How does a protein grip a surface that is greasy in one spot and charged almost everywhere else? This site on a bacterial peptide methionine sulfoxide reductase has phenylalanines on its strands, with acidic and basic side chains all around them. A binder must cover the nonpolar parts while giving buried polar groups something in return for the water they lose.

The target sequence: MDLAAIIREIPTGYSEVVYRERRYSLTRENLAGGKSIKVFARELGGTDFISFNYYLTSDHTYLKPCEMPERKVLDFLSHMRFLPNGKED

The starting binder, a 119-residue nanobody: QVQLVESGGGLVQAGGSLRLSCAASGIISSISMTGWYRQAPGKERELVAGIMSKSGDTYYADSVKGRFTISRDNAKNTVYLQMNSLKPEDTAVYYCAAIKNRDDYTSYWGQGTQVTVSS

In silico complex, binder last:
Amino acid sequence: MDLAAIIREIPTGYSEVVYRERRYSLTRENLAGGKSIKVFARELGGTDFISFNYYLTSDHTYLKPCEMPERKVLDFLSHMRFLPNGKED
Amino acid sequence: QVQLVESGGGLVQAGGSLRLSCAASGIISSISMTGWYRQAPGKERELVAGIMSKSGDTYYADSVKGRFTISRDNAKNTVYLQMNSLKPEDTAVYYCAAIKNRDDYTSYWGQGTQVTVSS
Repeated sequence: MDLAAIIREIPTGYSEVVYRERRYSLTRENLAGGKSIKVFARELGGTDFISFNYYLTSDHTYLKPCEMPERKVLDFLSHMRFLPNGKED
Repeated sequence: QVQLVESGGGLVQAGGSLRLSCAASGIISSISMTGWYRQAPGKERELVAGIMSKSGDTYYADSVKGRFTISRDNAKNTVYLQMNSLKPEDTAVYYCAAIKNRDDYTSYWGQGTQVTVSS
């Protein structure tokens, strides 16, 4: 899995994805000039959530799940699919 | 294994304030987030505010940012939602939830409390 490429595809600010047939809102916040990325996703109409930070240093990158298993975060990132929000709506 | 007891709901005029309380008991060491959800008639349940158990990081729905504050008293195992500048659109049943987000997902819920904001 190319984690950096997946995270790069997340728009800054608000977006929506589908994961396991459920809709999730997803918010990306860039901090420290882009060296720190905070992502919070929440299930719309449900209670599930995904929370993590992603850090970029000069030597490496580092994923830090926020109080949840890393595999849950990685499963979400590898299977989420962005919704095309309608320009005509 | 986690019990939640809510209090503080009621009827209030627009512009007013309410404070919701959620007291937790049982085995709470593995809870990832405690949060407040609301559901108005004909709408989906939405996360209003949440607080992460260890870091204390908070999250708010855009519709309540600047008006609602979630806080935690660790000595009492109680999470609060201070709701200021209430609007009729805030009318809903408010639920406290404690969420374990481990290998298996588990959520625990309070009974729900009605908040009604009159114009």

Numbering is sequential along each chain and follows no antibody scheme, and CDR1, CDR2 and CDR3 are the nanobody's binding loops. Every structure here, and every verdict on whether a mutation helps, hurts or leaves binding alone, is computed rather than measured. Each round mutates the best design so far and is compared with it, and only improvements carry forward.

## Round 1: Histidine and arginine in CDR3

Q: What does N101H+Y105R do to the starting design?

A: It underperforms in silico. Binder N101 hydrogen-bonds to the target's F49 backbone and K72 while nestling against F49, M68 and K72. Binder Y105 hydrogen-bonds to target T47 and rests against T47 and D48. The variant has no reliable modelled placement, so disruption of either set of contacts is only an inference.

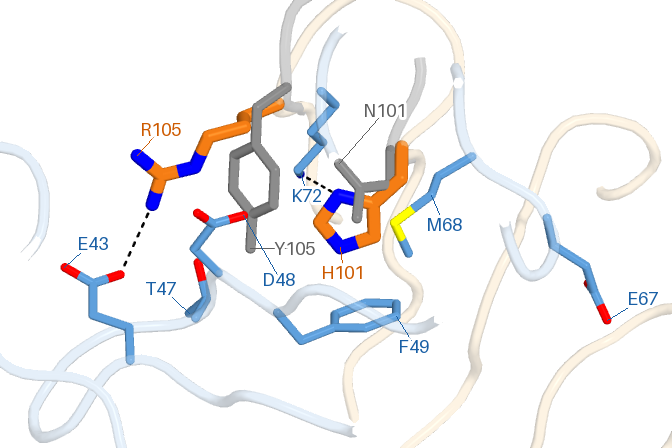
N101H+Y105R near target T47, F49 and K72, with old side chains in gray, new ones in orange and target residues in blue. Only one of the repeated predictions is pictured each time, with dashes for its possible hydrogen bonds; only those that persist from model to model count as bonds in the text.

## Round 2: A ring at 103

Q: How does D103Y, in CDR3, fare?

A: It performs about the same in silico. The aspartate only grazes target P69 and R71, so there may be little to lose. The model is too uncertain to show where the tyrosine goes.

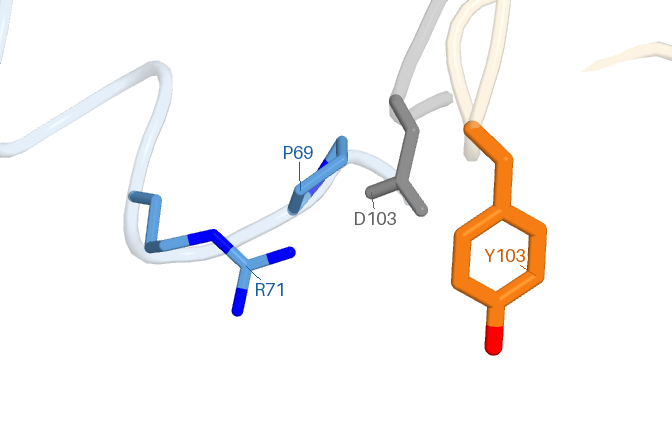
D103Y beside target P69 and R71.

## Round 3: Valine at 102

Q: What happens when R102V removes a positive charge from CDR3?

A: The prediction is essentially unchanged. Binder R102 merely brushes target P69, which fits a side chain that contributes little here. The valine cannot be placed with confidence.

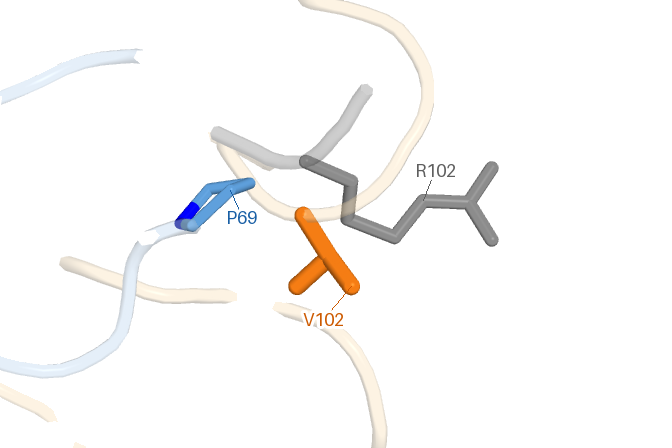
R102V next to target P69.

## Round 4: Positions 55 and 101

Q: What comes of S55Y+N101D, spanning CDR2 and CDR3?

A: A predicted loss. Binder S55 hydrogen-bonds to target E67 through both backbone and side chain, a geometry tyrosine is unlikely to copy. Aspartate keeps the shape of binder N101 but lacks its side-chain hydrogen-bond donor. Either could matter, and no dependable structure separates them.

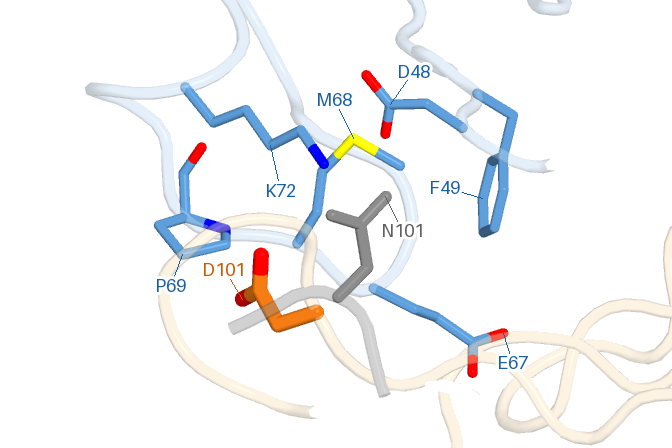
N101D, laid onto the earlier design's pose, near target F49, M68 and K72.

## Round 5: The flanks of CDR3

Q: How does the binder respond to I99N+S107G?

A: The pair underperforms in silico, and its bound position is unclear. Binder I99 lies against target F49, a nonpolar contact that asparagine probably suits less well. Binder S107 hardly reaches target T47, although glycine there could loosen the loop.

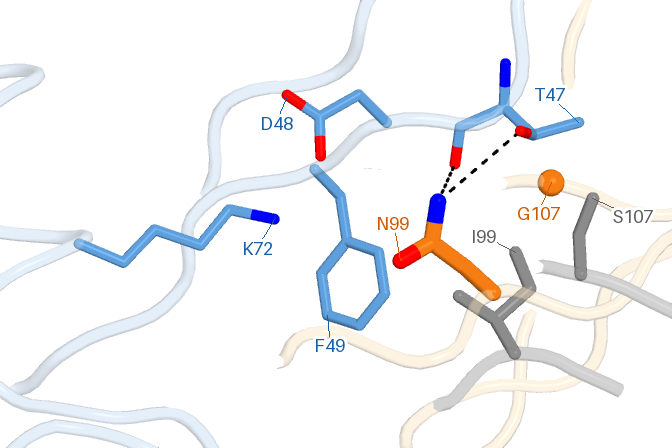
I99N+S107G with target T47, D48 and F49.

## Round 6: An extra methyl

Q: What is the effect of S107T, in CDR3?

A: A predicted gain, making this the best design so far. Where serine only skimmed target T47, threonine sits against it and forms a hydrogen bond. The added methyl plausibly fills space and orients the hydroxyl. Nearby, binder Y105 gains a hydrogen bond to the target's D48 backbone, while binder Y37 loses its bond to the T47 backbone.

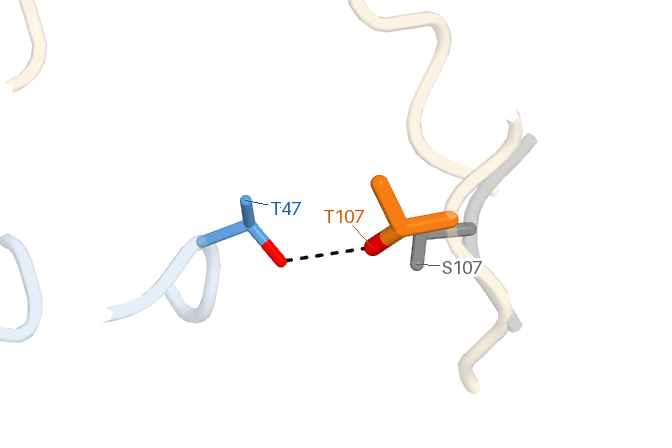
S107T beside target T47.

## Round 7: Longer side chains

Q: Where does S53Q+T107R take the design?

A: It underperforms in silico by a wide margin. Binder S53, in CDR2, bonds to target E67 through its backbone, which glutamine could retain. Arginine seems unlikely to reproduce the compact fit of binder T107 on target T47. That makes T107R the likelier cause, but it is not isolated and the new contacts are uncertain.

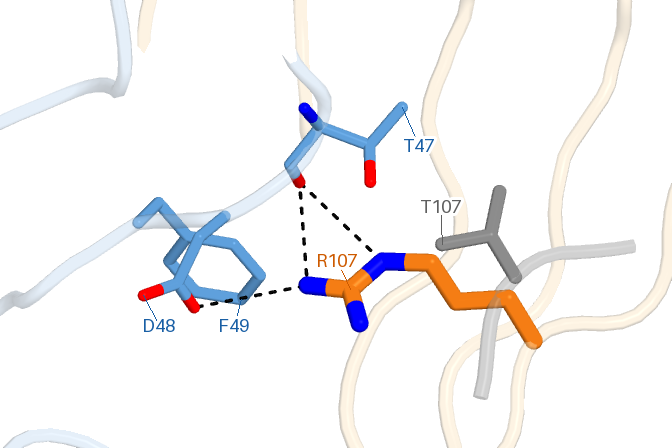
T107R near target T47, D48 and F49.

## Round 8: Arginine at 101

Q: What does N101R do by itself?

A: It brings a large predicted loss, with no trustworthy bound structure. Asparagine's short amide bonds to the target's F49 backbone and K72. Arginine is probably too long for that niche, and would bring positive charge close to the lysine.

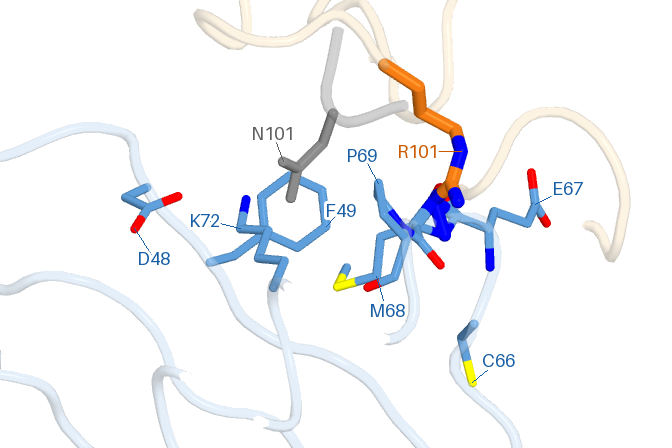
N101R among target F49, E67, M68 and K72.

## Round 9: Positions 54 and 107

Q: How does K54N+T107L compare?

A: It underperforms in silico. Binder K54, in CDR2, leans on target E67 and bonds to it through the backbone, and a shorter asparagine may cover it less well. Leucine lacks the hydroxyl that binder T107 offers target T47. With the variant's placement unresolved, both explanations remain open.

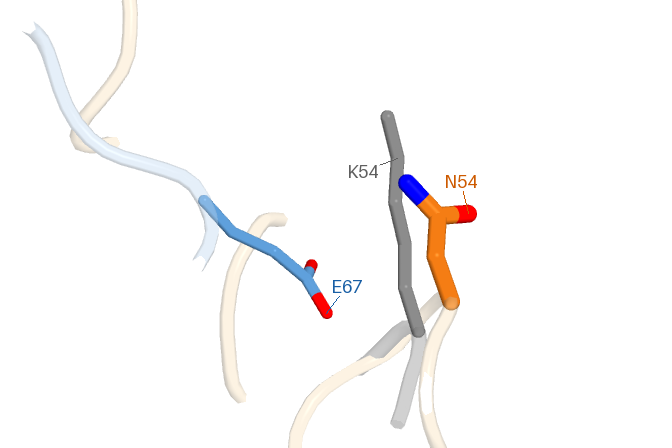
K54N beside target E67.

## Round 10: Neighbours in CDR3

Q: What happens with R102D+D103Y?

A: The pair outperforms the best design so far in silico, and both mutations join S107T. In the preceding model, binder R102 forms a salt bridge with target E67 and D103 has no steady contact. Now D102 makes a backbone hydrogen bond to target K72, while Y103 lies along the target helix at R71, K72 and D75, hydrogen-bonding to D75. Tyrosine suits such a surface because its ring can cover the carbon stems of charged residues while its hydroxyl meets a charged tip.

Other contacts shift too. Binder D104 gains a backbone bond to target K72, and binder Y105 trades its hydrogen bonds with target T47 and D48 for one with E43. Since D103Y alone is neutral in round 2, any benefit from it may depend on D102 or T107.

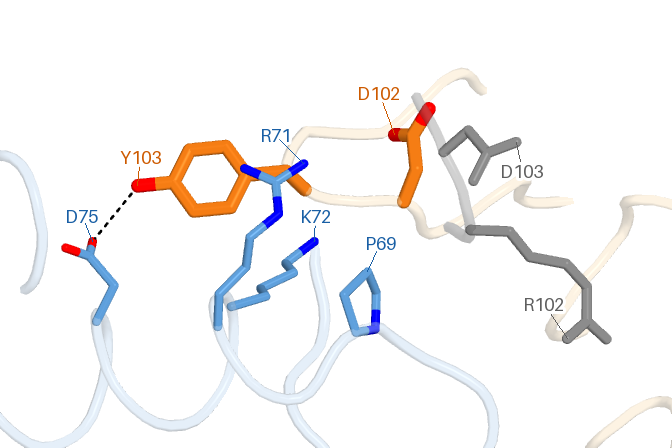
R102D+D103Y near target R71, K72 and D75, with the old binder laid onto the new pose.

## Round 11: Hydroxyls at 32 and 105

Q: What follows from S32L+Y105F, in CDR1 and CDR3?

A: A large predicted loss. Binder S32 hydrogen-bonds to the backbone of target E67, and binder Y105 to target E43. Neither new side chain can make such a bond, and leucine also needs more room. The model gives no firm placement, so the blame cannot be divided.

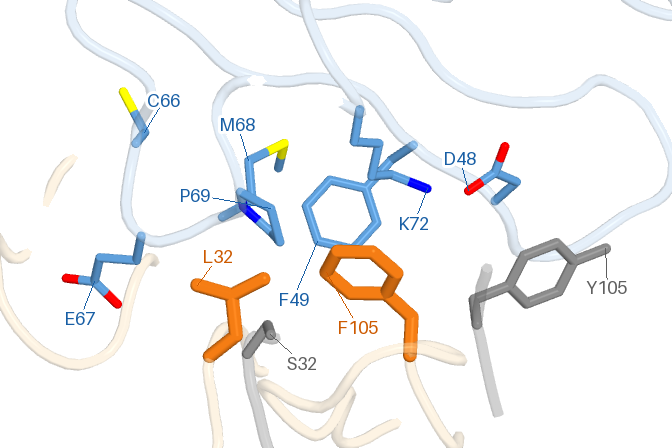
S32L+Y105F with target D48, F49 and E67.

## Round 12: Leucine at 101

Q: How does N101L, a swap of similar size, perform?

A: It underperforms heavily in silico. Leucine might still touch target F49 and M68, though its position is unresolved, but it cannot replace the amide's bonds to the F49 backbone and K72. This suggests that filling the space is not enough.

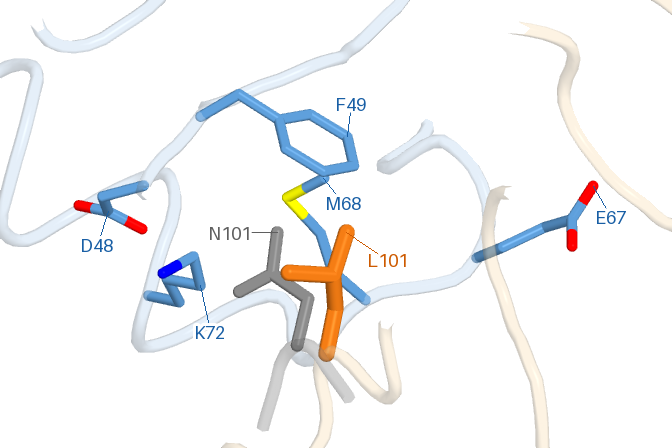
N101L near target F49, M68 and K72.

## Round 13: Tyrosines at 59 and 103

Q: What is the result of Y59M+Y103N?

A: The predicted loss is large. Binder Y59, in CDR2, rests on target F40, while binder Y103 covers the target helix and bonds to D75. Losing either broad ring could be costly, but the variant yields no reliable structure to check.

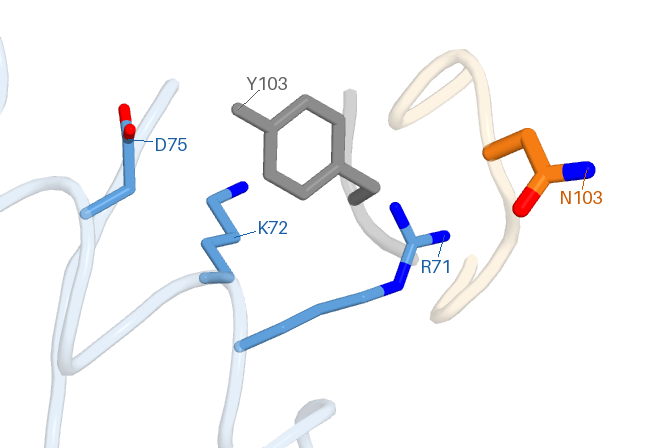
Y103N, laid onto the earlier design's pose, beside target R71, K72 and D75.

## Round 14: Proline in CDR1

Q: What does S32P do alone?

A: It underperforms sharply in silico, without settling into a clear pose. Proline removes the hydroxyl that bonds to the target's E67 backbone. It also constrains the binder's own backbone, so a distorted loop may contribute.

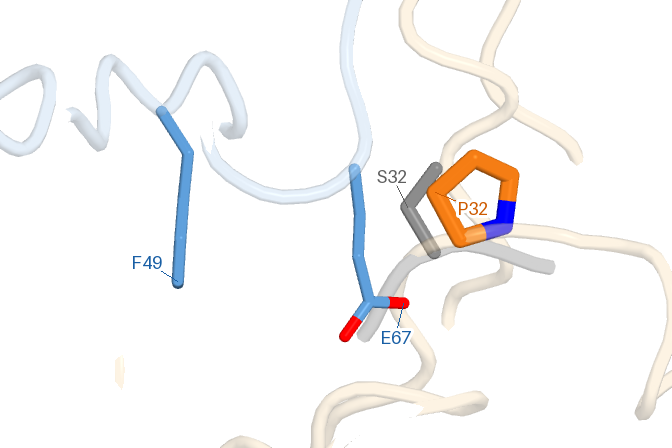
S32P next to target F49 and E67.

## Round 15: Positions 32 and 101

Q: How about S32Y+N101I?

A: This is another large predicted loss. Both original residues are small, polar and bonded to target backbone, S32 at E67 and N101 at F49. The new contacts are unknown, but tyrosine is probably too long, and isoleucine's side chain cannot hydrogen-bond.

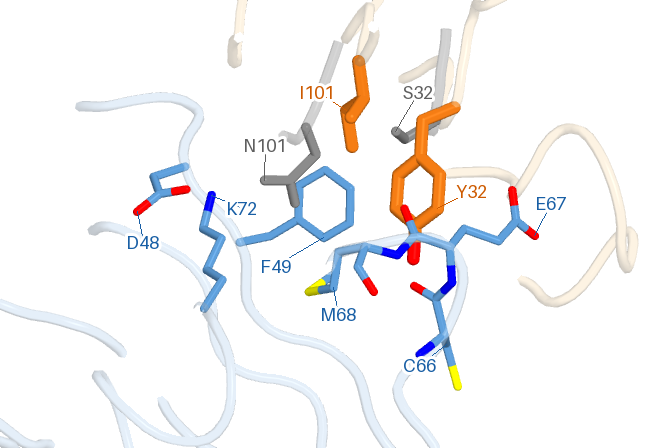
S32Y+N101I, laid onto the earlier design's pose, near target F49, E67 and K72.

## Round 16: Serine at 104

Q: What changes with D104S, in CDR3?

A: The design underperforms badly in silico, and the contacts do not explain why. Binder D104 bonds to target K72 through its backbone, which serine also has. The negative charge may matter near the target's basic residues, or the aspartate may shape the loop, but the variant's structure is too uncertain to say.

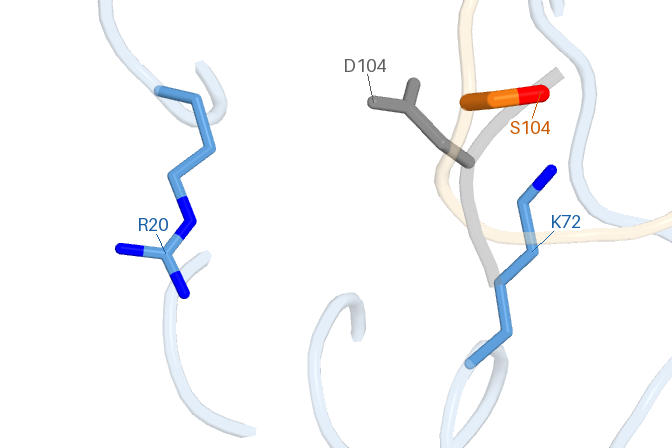
D104S with target R20 and K72.

## Round 17: Positions 57 and 105

Q: How does D57W+Y105E, in CDR2 and CDR3, turn out?

A: It gives a large predicted gain, and both mutations carry forward. Binder D57's salt bridge with target K38 gives way to a tryptophan lying against K38 and F40. Binder E105 gives up tyrosine's contacts with target E43 and T47, stays against D48 and forms a salt bridge with R22, despite the like charges of E43 and D48 nearby.

Elsewhere, binder S32 settles against target F49 and E67, and binder M52 against F40, while binder D104 loses its backbone bond to K72. Burying more nonpolar surface and pairing a charge are both plausible benefits, and neither mutation can take sole credit.

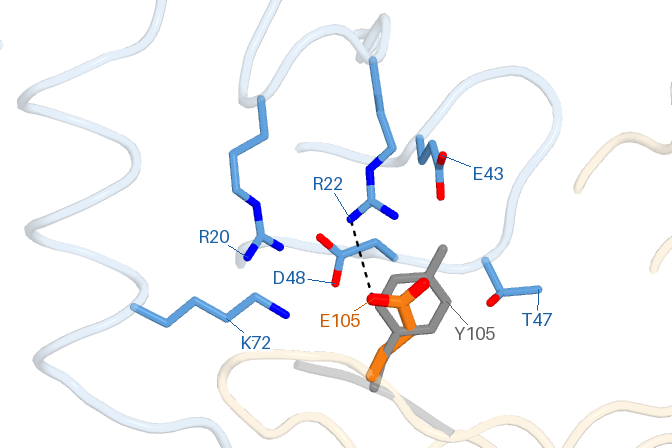
Y105E among target R20, R22, E43 and D48.

## Round 18: Alanine and isoleucine

Q: What do the smaller side chains of S32A+Y59I bring?

A: A large predicted loss. Binder A32 lacks serine's bond to the target's E67 backbone and only grazes F49 and E67. Binder I59 still meets target F40 but loses tyrosine's packing and hydrogen bond with R42.

The effects spread: binder N101 and D102 each give up contact with target K72, although N101 keeps its hydrogen bond, and binder M52 shifts from target F40 to C66. New contacts, including a salt bridge from binder E105 to target R20, apparently do not compensate.

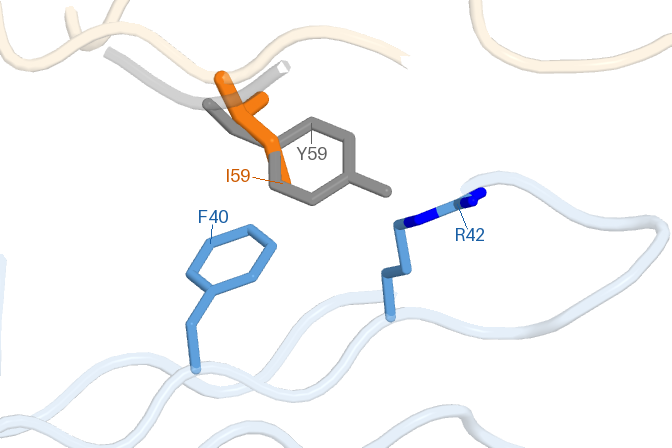
Y59I beside target F40 and R42.

## Round 19: Arginine in CDR2

Q: What difference does S53R make?

A: It roughly ties in silico and is not kept. Both serine and arginine bond to target E67 through the binder's backbone, which probably explains why so different a side chain is tolerated.

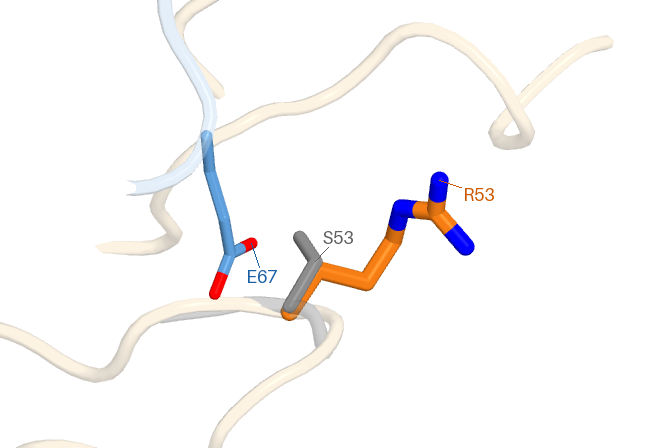
S53R next to target E67.

## What this target wants

The best design overall comes from round 17. It carries D57W+R102D+D103Y+Y105E+S107T, far outperforms the start in silico and has a confidently predicted interface.

Its sequence: QVQLVESGGGLVQAGGSLRLSCAASGIISSISMTGWYRQAPGKERELVAGIMSKSGWTYYADSVKGRFTISRDNAKNTVYLQMNSLKPEDTAVYYCAAIKNDYDETTYWGQGTQVTVSS

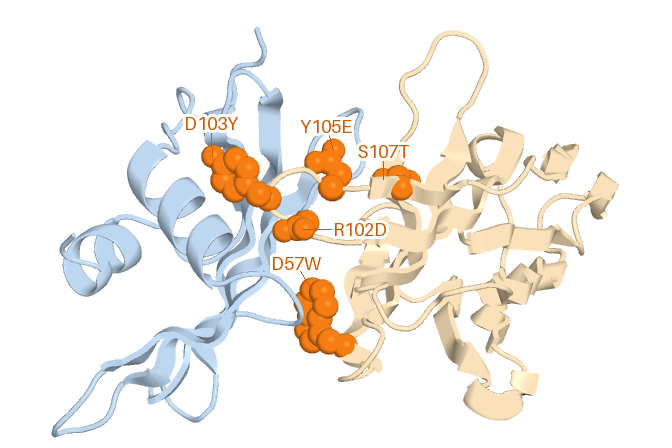
The final complex, with the target in pale blue, the binder in pale orange and side chains that differ from the start as orange spheres.

The predictions favor small polar side chains where the binder meets target backbone. The clearest case is binder N101, at target F49 and K72, where arginine and leucine each cause a large predicted loss alone. Every variant replacing binder S32 also underperforms, though only proline is tested alone. At binder 107, threonine's snug hydrogen bond with target T47 accompanies the only gain traced to a single mutation.

Around these anchors, the models favor nonpolar cover: binder M33, M52 and I99 over target F49, and binder W57 and Y59 over F40. Tyrosine suits places where a ring and a hydroxyl both find partners, as with binder Y59 at target R42 and Y103 at K72 and D75. Binder residues 53 to 55 hold target E67 largely through their backbone, and position 53 tolerates arginine.

Facing the target's basic residues, the predictions favor an acidic CDR3. In the final model, binder E105 pairs with target R22 and D104 with R20, which may account for the cost of D104S. The gains involving W57, D102, Y103 and E105 come in pairs, so their individual shares are unknown.

What the predictions disfavor is putting bulky or nonpolar residues at the small polar anchors, shrinking the tyrosines at 59 and 103 (each tested only in a pair), or giving up the aspartate at 104.